# A nanobody against an LprI-like domain

The target was a Rhodobacterales protein containing a lysozyme inhibitor LprI-like N-terminal domain. Its binding site lay on helices rich in acidic side chains, interspersed with leucine, methionine and small polar residues.

Target sequence: MKRLLAAMLCAFCVPSAVFSDPATECGGSSQVEIGACVAETLERVDLTVDIYLGFAMRAAEALDEITGRSSAVPALDAGQAAWSAYRDAHCDYVGATFGGGSGTAIGVDSCKIKLGRDRAEDLMRYAQ

Starting nanobody: QVQLVESGGGLVQAGGSLRLSCAASRSLLFFLSMGWYRQAPGKQRELVADIRLSRKTNYADSVKGRFTIARDNAKNTAYLQMNSLKPEDTAVYYCNARKSPGGGNSLWGQGTQVTVSS

Backbone model:
């Protein structure tokens, strides 16, 4: 019984997915350099979200035209608005967890990068 | 041809508020960003605020906390709410729409005058 329970626990021991931390991806030697790199990375991620959203919007428009329904475009637009508001509010909370300490801006931008990458991946599924 | 038409400018006392509107003749969903620029006499045109398709916003430092940009895609309209206006906000305000980050296919409105008296 103890051996079976241990085996079942080990069978679910999946290696933790290594999610790149944006600050670690940046190779700067100071917080000023890391902060600049993370800010530039966030700008590129935000542009990627814009581009993939544009492709997904064109696909949604084509679907609504084929079906004769006004449903996919408004739903994608509303979802994007909600996602953007969620990212801002959540990353403001992440910033608050620093208690006014150093690295707050890097922490906020890193939070936005991670959620932006997830959003871009989701949007890519609907870009075709 | 897409046309952008600004409205909502005028004369206002310092500390007052105005709301600018930019109506587009086509859906705003086809533009990467919508924004507002301003130009005072003898000065270069400068970015005031923009809002991307993704809803990411960007503001000039001089207007942060006082101005808010928004888009209403159902009405094909972008808005600039301007609060706590100062005489240095006096300018012609231009609506801008861009399809790419490089500025290609930029479209401009004709502008609306904002005058803030002391």
């Amino acid at each position: 019984m103890k051996r079976l329970l241990a085996a079942m626990l080990c069978a679910f021991c999946v290696p933790s997915a290594v999610f790149s931390d944006p600050a670690t991806e940046c190779g700067g030697s100071s917080q000023v350099e890391i902060g600049a790199c993370v800010a530039e990375t966030l700008e590129r991620v935000d542009l990627t979200v814009d581009i993939y959203l544009g492709f997904a919007m064109r696909a949604a428009e084509a679907l609504d035209e084929i079906t004769g329904r006004s449903s996919a475009v408004p739903a994608l637009d509303a979802g994007q608005a909600a996602w953007s508001a969620y990212r801002d509010a959540h990353c403001d909370y992440v910033g608050a967890t620093f208690g006014g300490g150093s690295g707050t801006a890097i922490g906020v931008d890193s939070c936005k990068i991670k959620l932006g990458r997830d959003r871009a991946e989701d949007l890519m599924r609907y870009a075709q | 041809q897409v046309q952008l038409v600004e409205s909502g400018g005028g004369l206002v006392q310092a500390g007052g508020s105005l709301r600018l509107s930019c109506a587009a003749s086509r859906s705003l969903l086809f533009f990467l960003s919508m924004g507002w620029y301003r130009q005072a006499p003898g000065k270069q045109r400068e970015l005031v605020a923009d809002i991307r398709l993704s809803r990411k916003t960007n503001y000039a430092d001089s207007v942060k906390g006082r101005f808010t940009i928004a888009r209403d895609n159902a009405k094909n309209t972008a808005y600039l709410q301007m609060n706590s206006l100062k005489p240095e906000d006096t300018a012609v305000y231009y609506c801008n729409a861009r399809k790419s980050p490089g500025g290609g296919n930029s479209l401009w409105g004709q502008g609306t005058q904002v005058t803030v008296s002391s």

Numbering was sequential along each chain and followed no antibody scheme. All structures and effects were computed, and none was confirmed by experiment. Each mutant was built from, and compared with, the best design so far, called the reference.

## The CDR loops against the helices

The mutant p.Arg55Gly/p.Pro101Gly was predicted to be highly detrimental to binding. In the reference, binder Arg55 (CDR2) formed a salt bridge with target Asp77 and lay against Ala81 and Ser84, while binder Pro101 (CDR3) touched target Leu47. Glycine removed both side chains and no reliable pose emerged, though either loss could have been responsible.

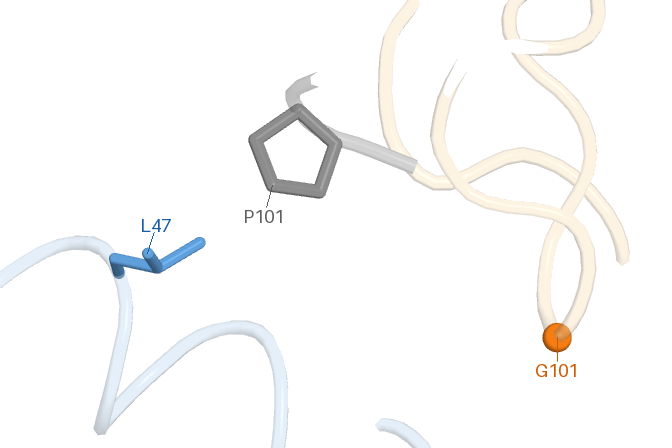
The p.Pro101Gly change near target Leu47, overlaid on the earlier pose, with old side chains gray, new ones orange and target residues blue. In every panel, a dashed line is a polar contact in that particular model; the discussion ignores those that don't recur across predictions.

What p.Leu32Tyr/p.Leu53Lys did to predicted binding was reduce it sharply. Binder Leu32 (CDR1) had rested on target Asp50, and binder Leu53 (CDR2) on the target's own Leu53. The mutant's placement was uncertain; added bulk or a charge at a hydrophobic contact may have been the cause.

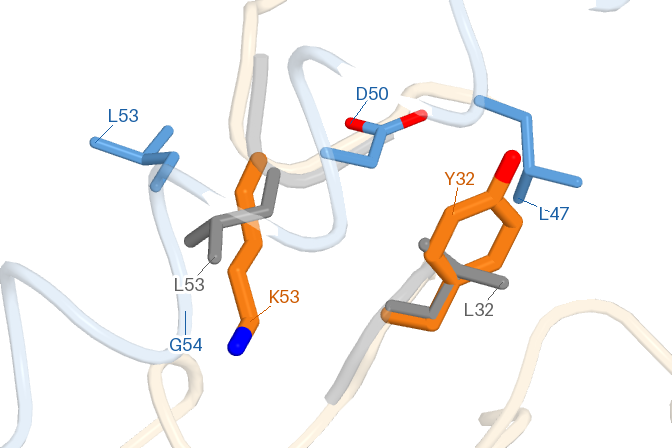
The p.Leu32Tyr/p.Leu53Lys changes, overlaid on the earlier pose, near target Leu47, Asp50 and Leu53.

For p.Arg52Lys/p.Ser54Leu, the computed verdict was strongly affinity-reducing. In CDR2, Arg52 had formed salt bridges with target Glu43 and Asp50, and Ser54 had hydrogen-bonded to Asp50 and Gln80. Lysine kept the charge without arginine's broad hydrogen-bonding tip, and leucine lacked a hydroxyl. Either might explain why no dependable pose remained.

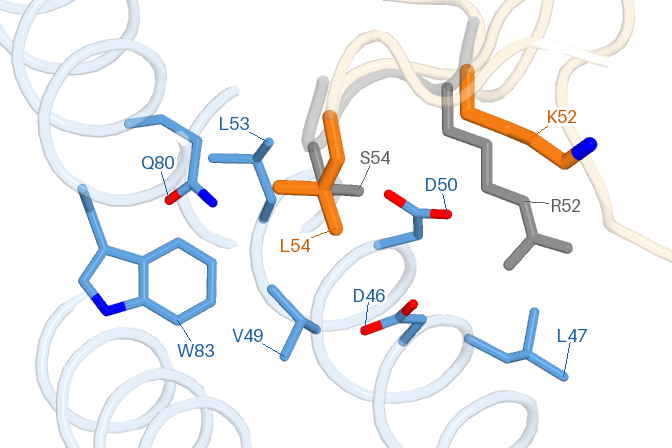
The p.Arg52Lys/p.Ser54Leu changes near target Asp46, Asp50 and Gln80.

## CDR1 and CDR2, from Asp50 to Ser84

The modelled effect of p.Leu29Ile was favorable. Leu29, in CDR1, had touched target Met57, whereas isoleucine made no consistent target contact in this mutant, so the contacts did not explain the gain. This became the reference.

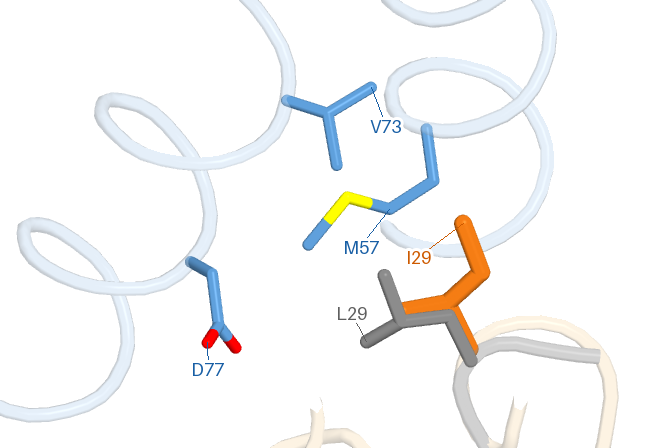
The p.Leu29Ile change near target Met57, Val73 and Asp77.

The mutant p.Leu32Ser/p.Arg55Pro left the predicted hold on the target far looser. Serine shortened the side chain facing target Asp50, while proline removed the charge facing Asp77 and constrained the backbone. The complex could not be placed reliably, and the two effects could not be separated.

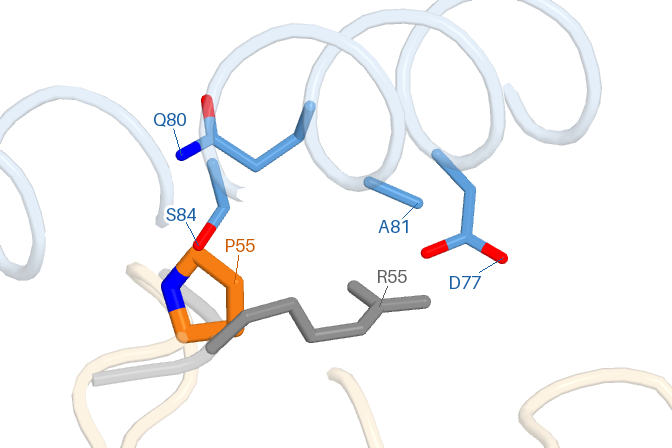
The p.Arg55Pro change, overlaid on the earlier pose, near target Asp77, Gln80, Ala81 and Ser84.

On its own, p.Arg55Ile lowered predicted affinity greatly. No convincing pose survived, perhaps because a shorter, nonpolar side chain could not replace arginine's polar link to target Asp77.

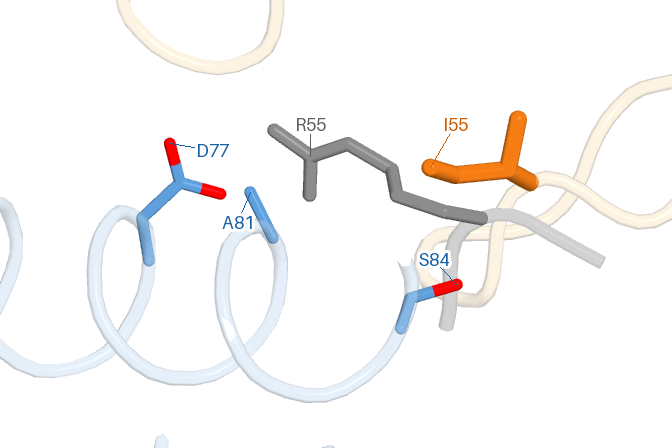
The p.Arg55Ile change near target Asp77, Ala81 and Ser84.

Relative to the reference, p.Ser54Asp was expected to be very detrimental to binding. Binder Ser54 had hydrogen-bonded to target Asp50, so a carboxylate here probably met repulsion. The binding pose became uncertain.

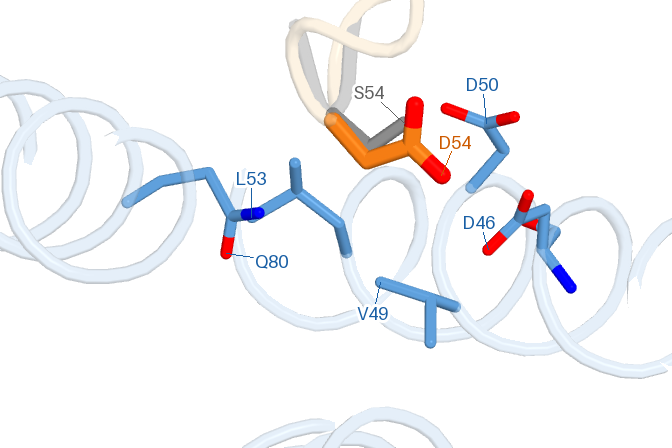
The p.Ser54Asp change, overlaid on the earlier pose, near target Asp46, Asp50 and Gln80.

What p.Ile29Leu/p.Gly103Ser did to modelled binding was reduce it. Binder Leu29 regained target Met57, but binder Arg55 lost its contact with Ser84. Position 103, in CDR3, stayed without a lasting target contact. The decline agreed with the earlier preference for isoleucine, although the serine may have contributed.

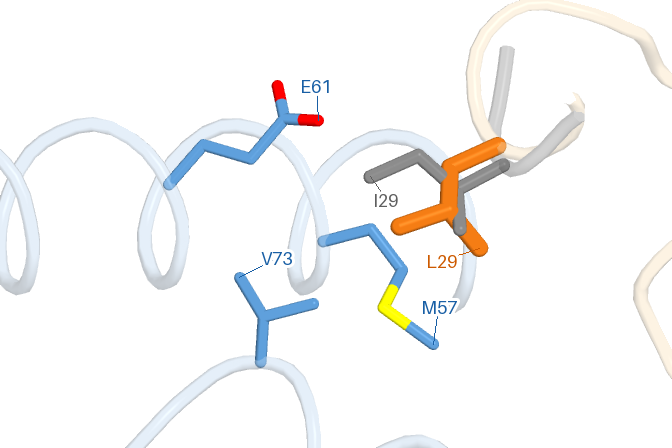
The p.Ile29Leu change near target Met57, Glu61 and Val73.

## CDR2 facing Asp77

For p.Arg55Tyr, the computed verdict was affinity-enhancing. The binder gave up its salt bridge to target Asp77 and its contact with Ser84. Instead, tyrosine hydrogen-bonded to Asp77 and lay against Asp77, Gln80 and Ala81. A broad ring with a polar tip apparently suited this surface, and positive charge was dispensable here. This became the reference.

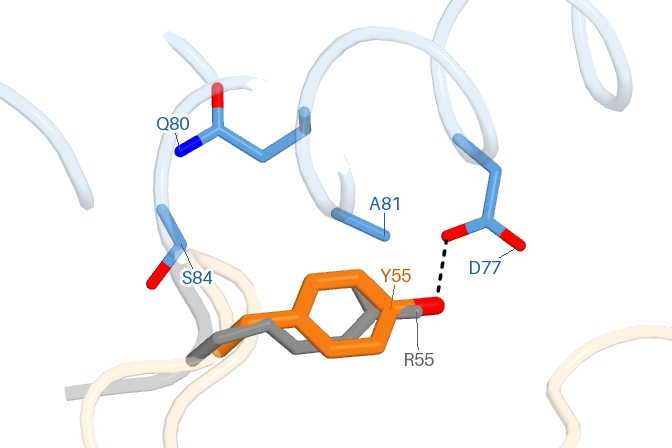
The p.Arg55Tyr change near target Asp77, Gln80, Ala81 and Ser84.

The predicted effect of p.Tyr55Ser was strongly unfavorable, with no trustworthy pose. Serine kept a hydroxyl but presumably lacked the reach to meet target Asp77 and cover Gln80 and Ala81. Together with the isoleucine result, this suggested that both length and polarity mattered.

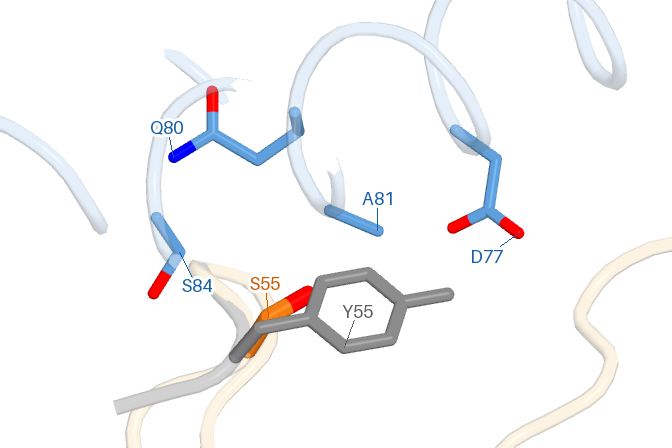
The p.Tyr55Ser change near target Asp77, Gln80, Ala81 and Ser84.

## CDR2 facing Glu43 and Asp50

The mutant p.Arg52Ala/p.Thr57Ala left the modelled hold much looser, and its placement was unresolved. Binder Thr57, in CDR2, had made no regular target contact, whereas Arg52 had bridged target Glu43 and Asp50. Losing arginine was the likelier cause, though threonine could have supported the loop.

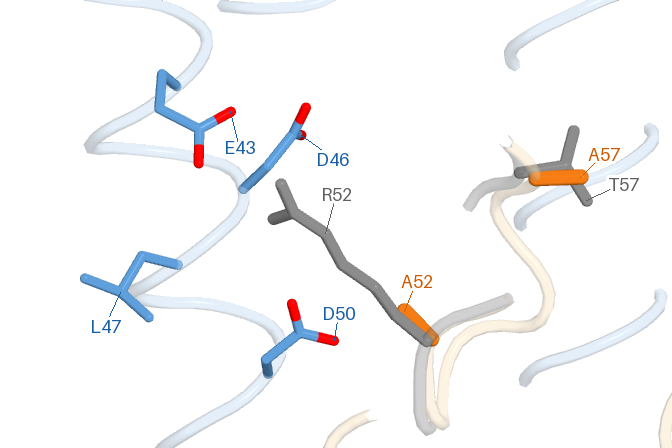
The p.Arg52Ala/p.Thr57Ala changes, overlaid on the earlier pose, near target Glu43, Asp46 and Asp50.

The p.Leu53Ile change kept predicted affinity about the same. Isoleucine preserved the contact with target Leu53 and added one with Asp50, while binder Ser54 lost its backbone hydrogen bond to Asp50. Gain and loss may have cancelled, and the reference kept leucine.

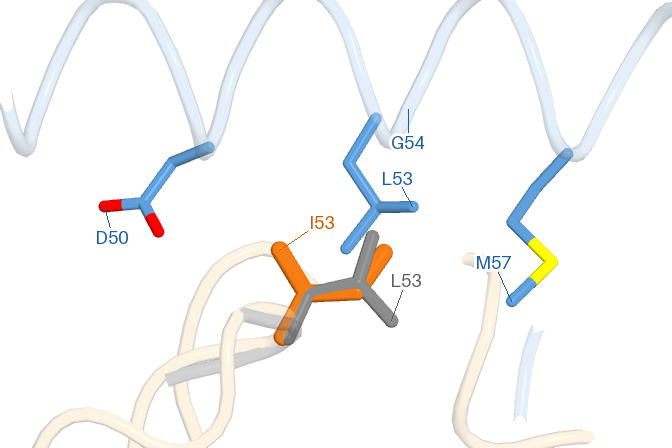
The p.Leu53Ile change near target Asp50, Leu53 and Met57.

The mutant p.Arg52Tyr was predicted to be severely detrimental to binding. Tyrosine could not form arginine's salt bridges with target Glu43 and Asp50, and its rigid ring may have fitted poorly. No credible pose was found.

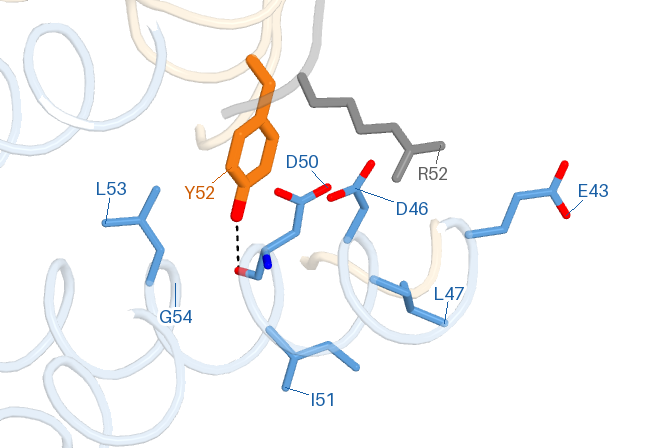
The p.Arg52Tyr change near target Glu43, Asp46, Leu47 and Asp50.

What p.Arg52Glu/p.Leu53Ile did to expected binding was reduce it. Binder Glu52 placed negative charge against target Asp50 where arginine had paired with it, and binder Lys56 lost its salt bridge to Glu43. Ile53 again touched target Asp50 and Leu53; since it had been neutral alone, glutamate was the probable cause. The contacts did not explain why charge reversal cost less than tyrosine had.

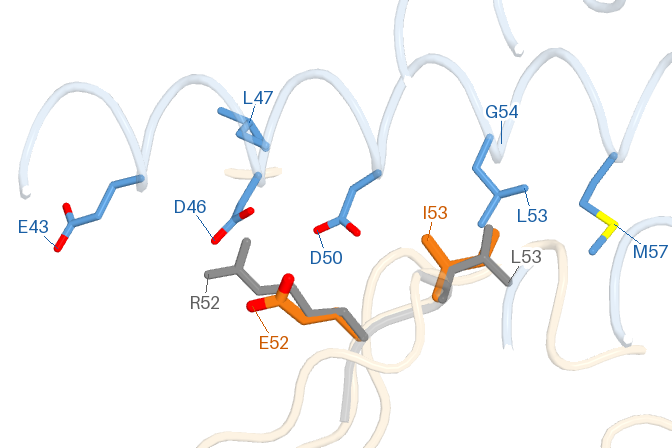
The p.Arg52Glu/p.Leu53Ile changes near target Glu43, Asp50 and Leu53.

## CDR1 facing Asp50 and Glu61

For p.Phe30Tyr/p.Leu32His, the computed verdict was affinity-enhancing. Binder Tyr30 kept phenylalanine's contact with target Glu61 and added a hydrogen bond, while His32 replaced leucine against Asp50. Binder Arg52 no longer nestled against Asp50 but kept its salt bridges, and Ser54 lost its backbone hydrogen bond to Asp50. Polar rings plausibly suited these acidic partners, though neither change was tested alone. This became the reference.

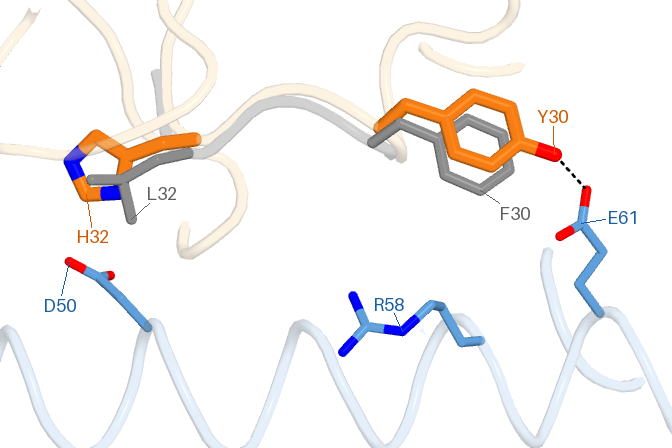
The p.Phe30Tyr/p.Leu32His changes near target Asp50, Arg58 and Glu61.

## The whole interface

The best design carried p.Leu29Ile/p.Phe30Tyr/p.Leu32His/p.Arg55Tyr and was predicted to bind far better than the starting nanobody. In its confidently modelled interface, binder Ile29 did touch target Met57.

Final nanobody: QVQLVESGGGLVQAGGSLRLSCAASRSLIYFHSMGWYRQAPGKQRELVADIRLSYKTNYADSVKGRFTIARDNAKNTAYLQMNSLKPEDTAVYYCNARKSPGGGNSLWGQGTQVTVSS

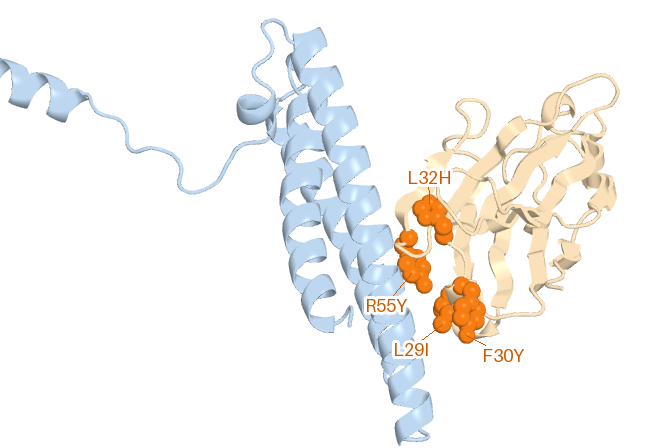
The whole final complex, with the target pale blue, the binder pale orange and side chains differing from the start as orange spheres.

The predictions favored a binder that met this target's acids with positive charges and hydrogen-bond donors, chiefly from CDR2. They favored Arg52 against target Glu43 and Asp50, small polar Ser54 beside Asp50 and Gln80, and a long, polar-tipped residue at 55, preferably tyrosine, against Asp77. Binder Lys56, paired with target Glu43 and Asp46, and framework Asn73, hydrogen-bonded to Asp77, also contributed contacts but were never varied.

Around these, the predictions favored isoleucine at binder position 29 and the Tyr30 and His32 pair, accepted leucine or isoleucine at 53, and retained Pro101 on target Leu47. They disfavored replacing Arg52, placing acidic side chains at 52 or 54, and putting short or purely nonpolar ones at 55.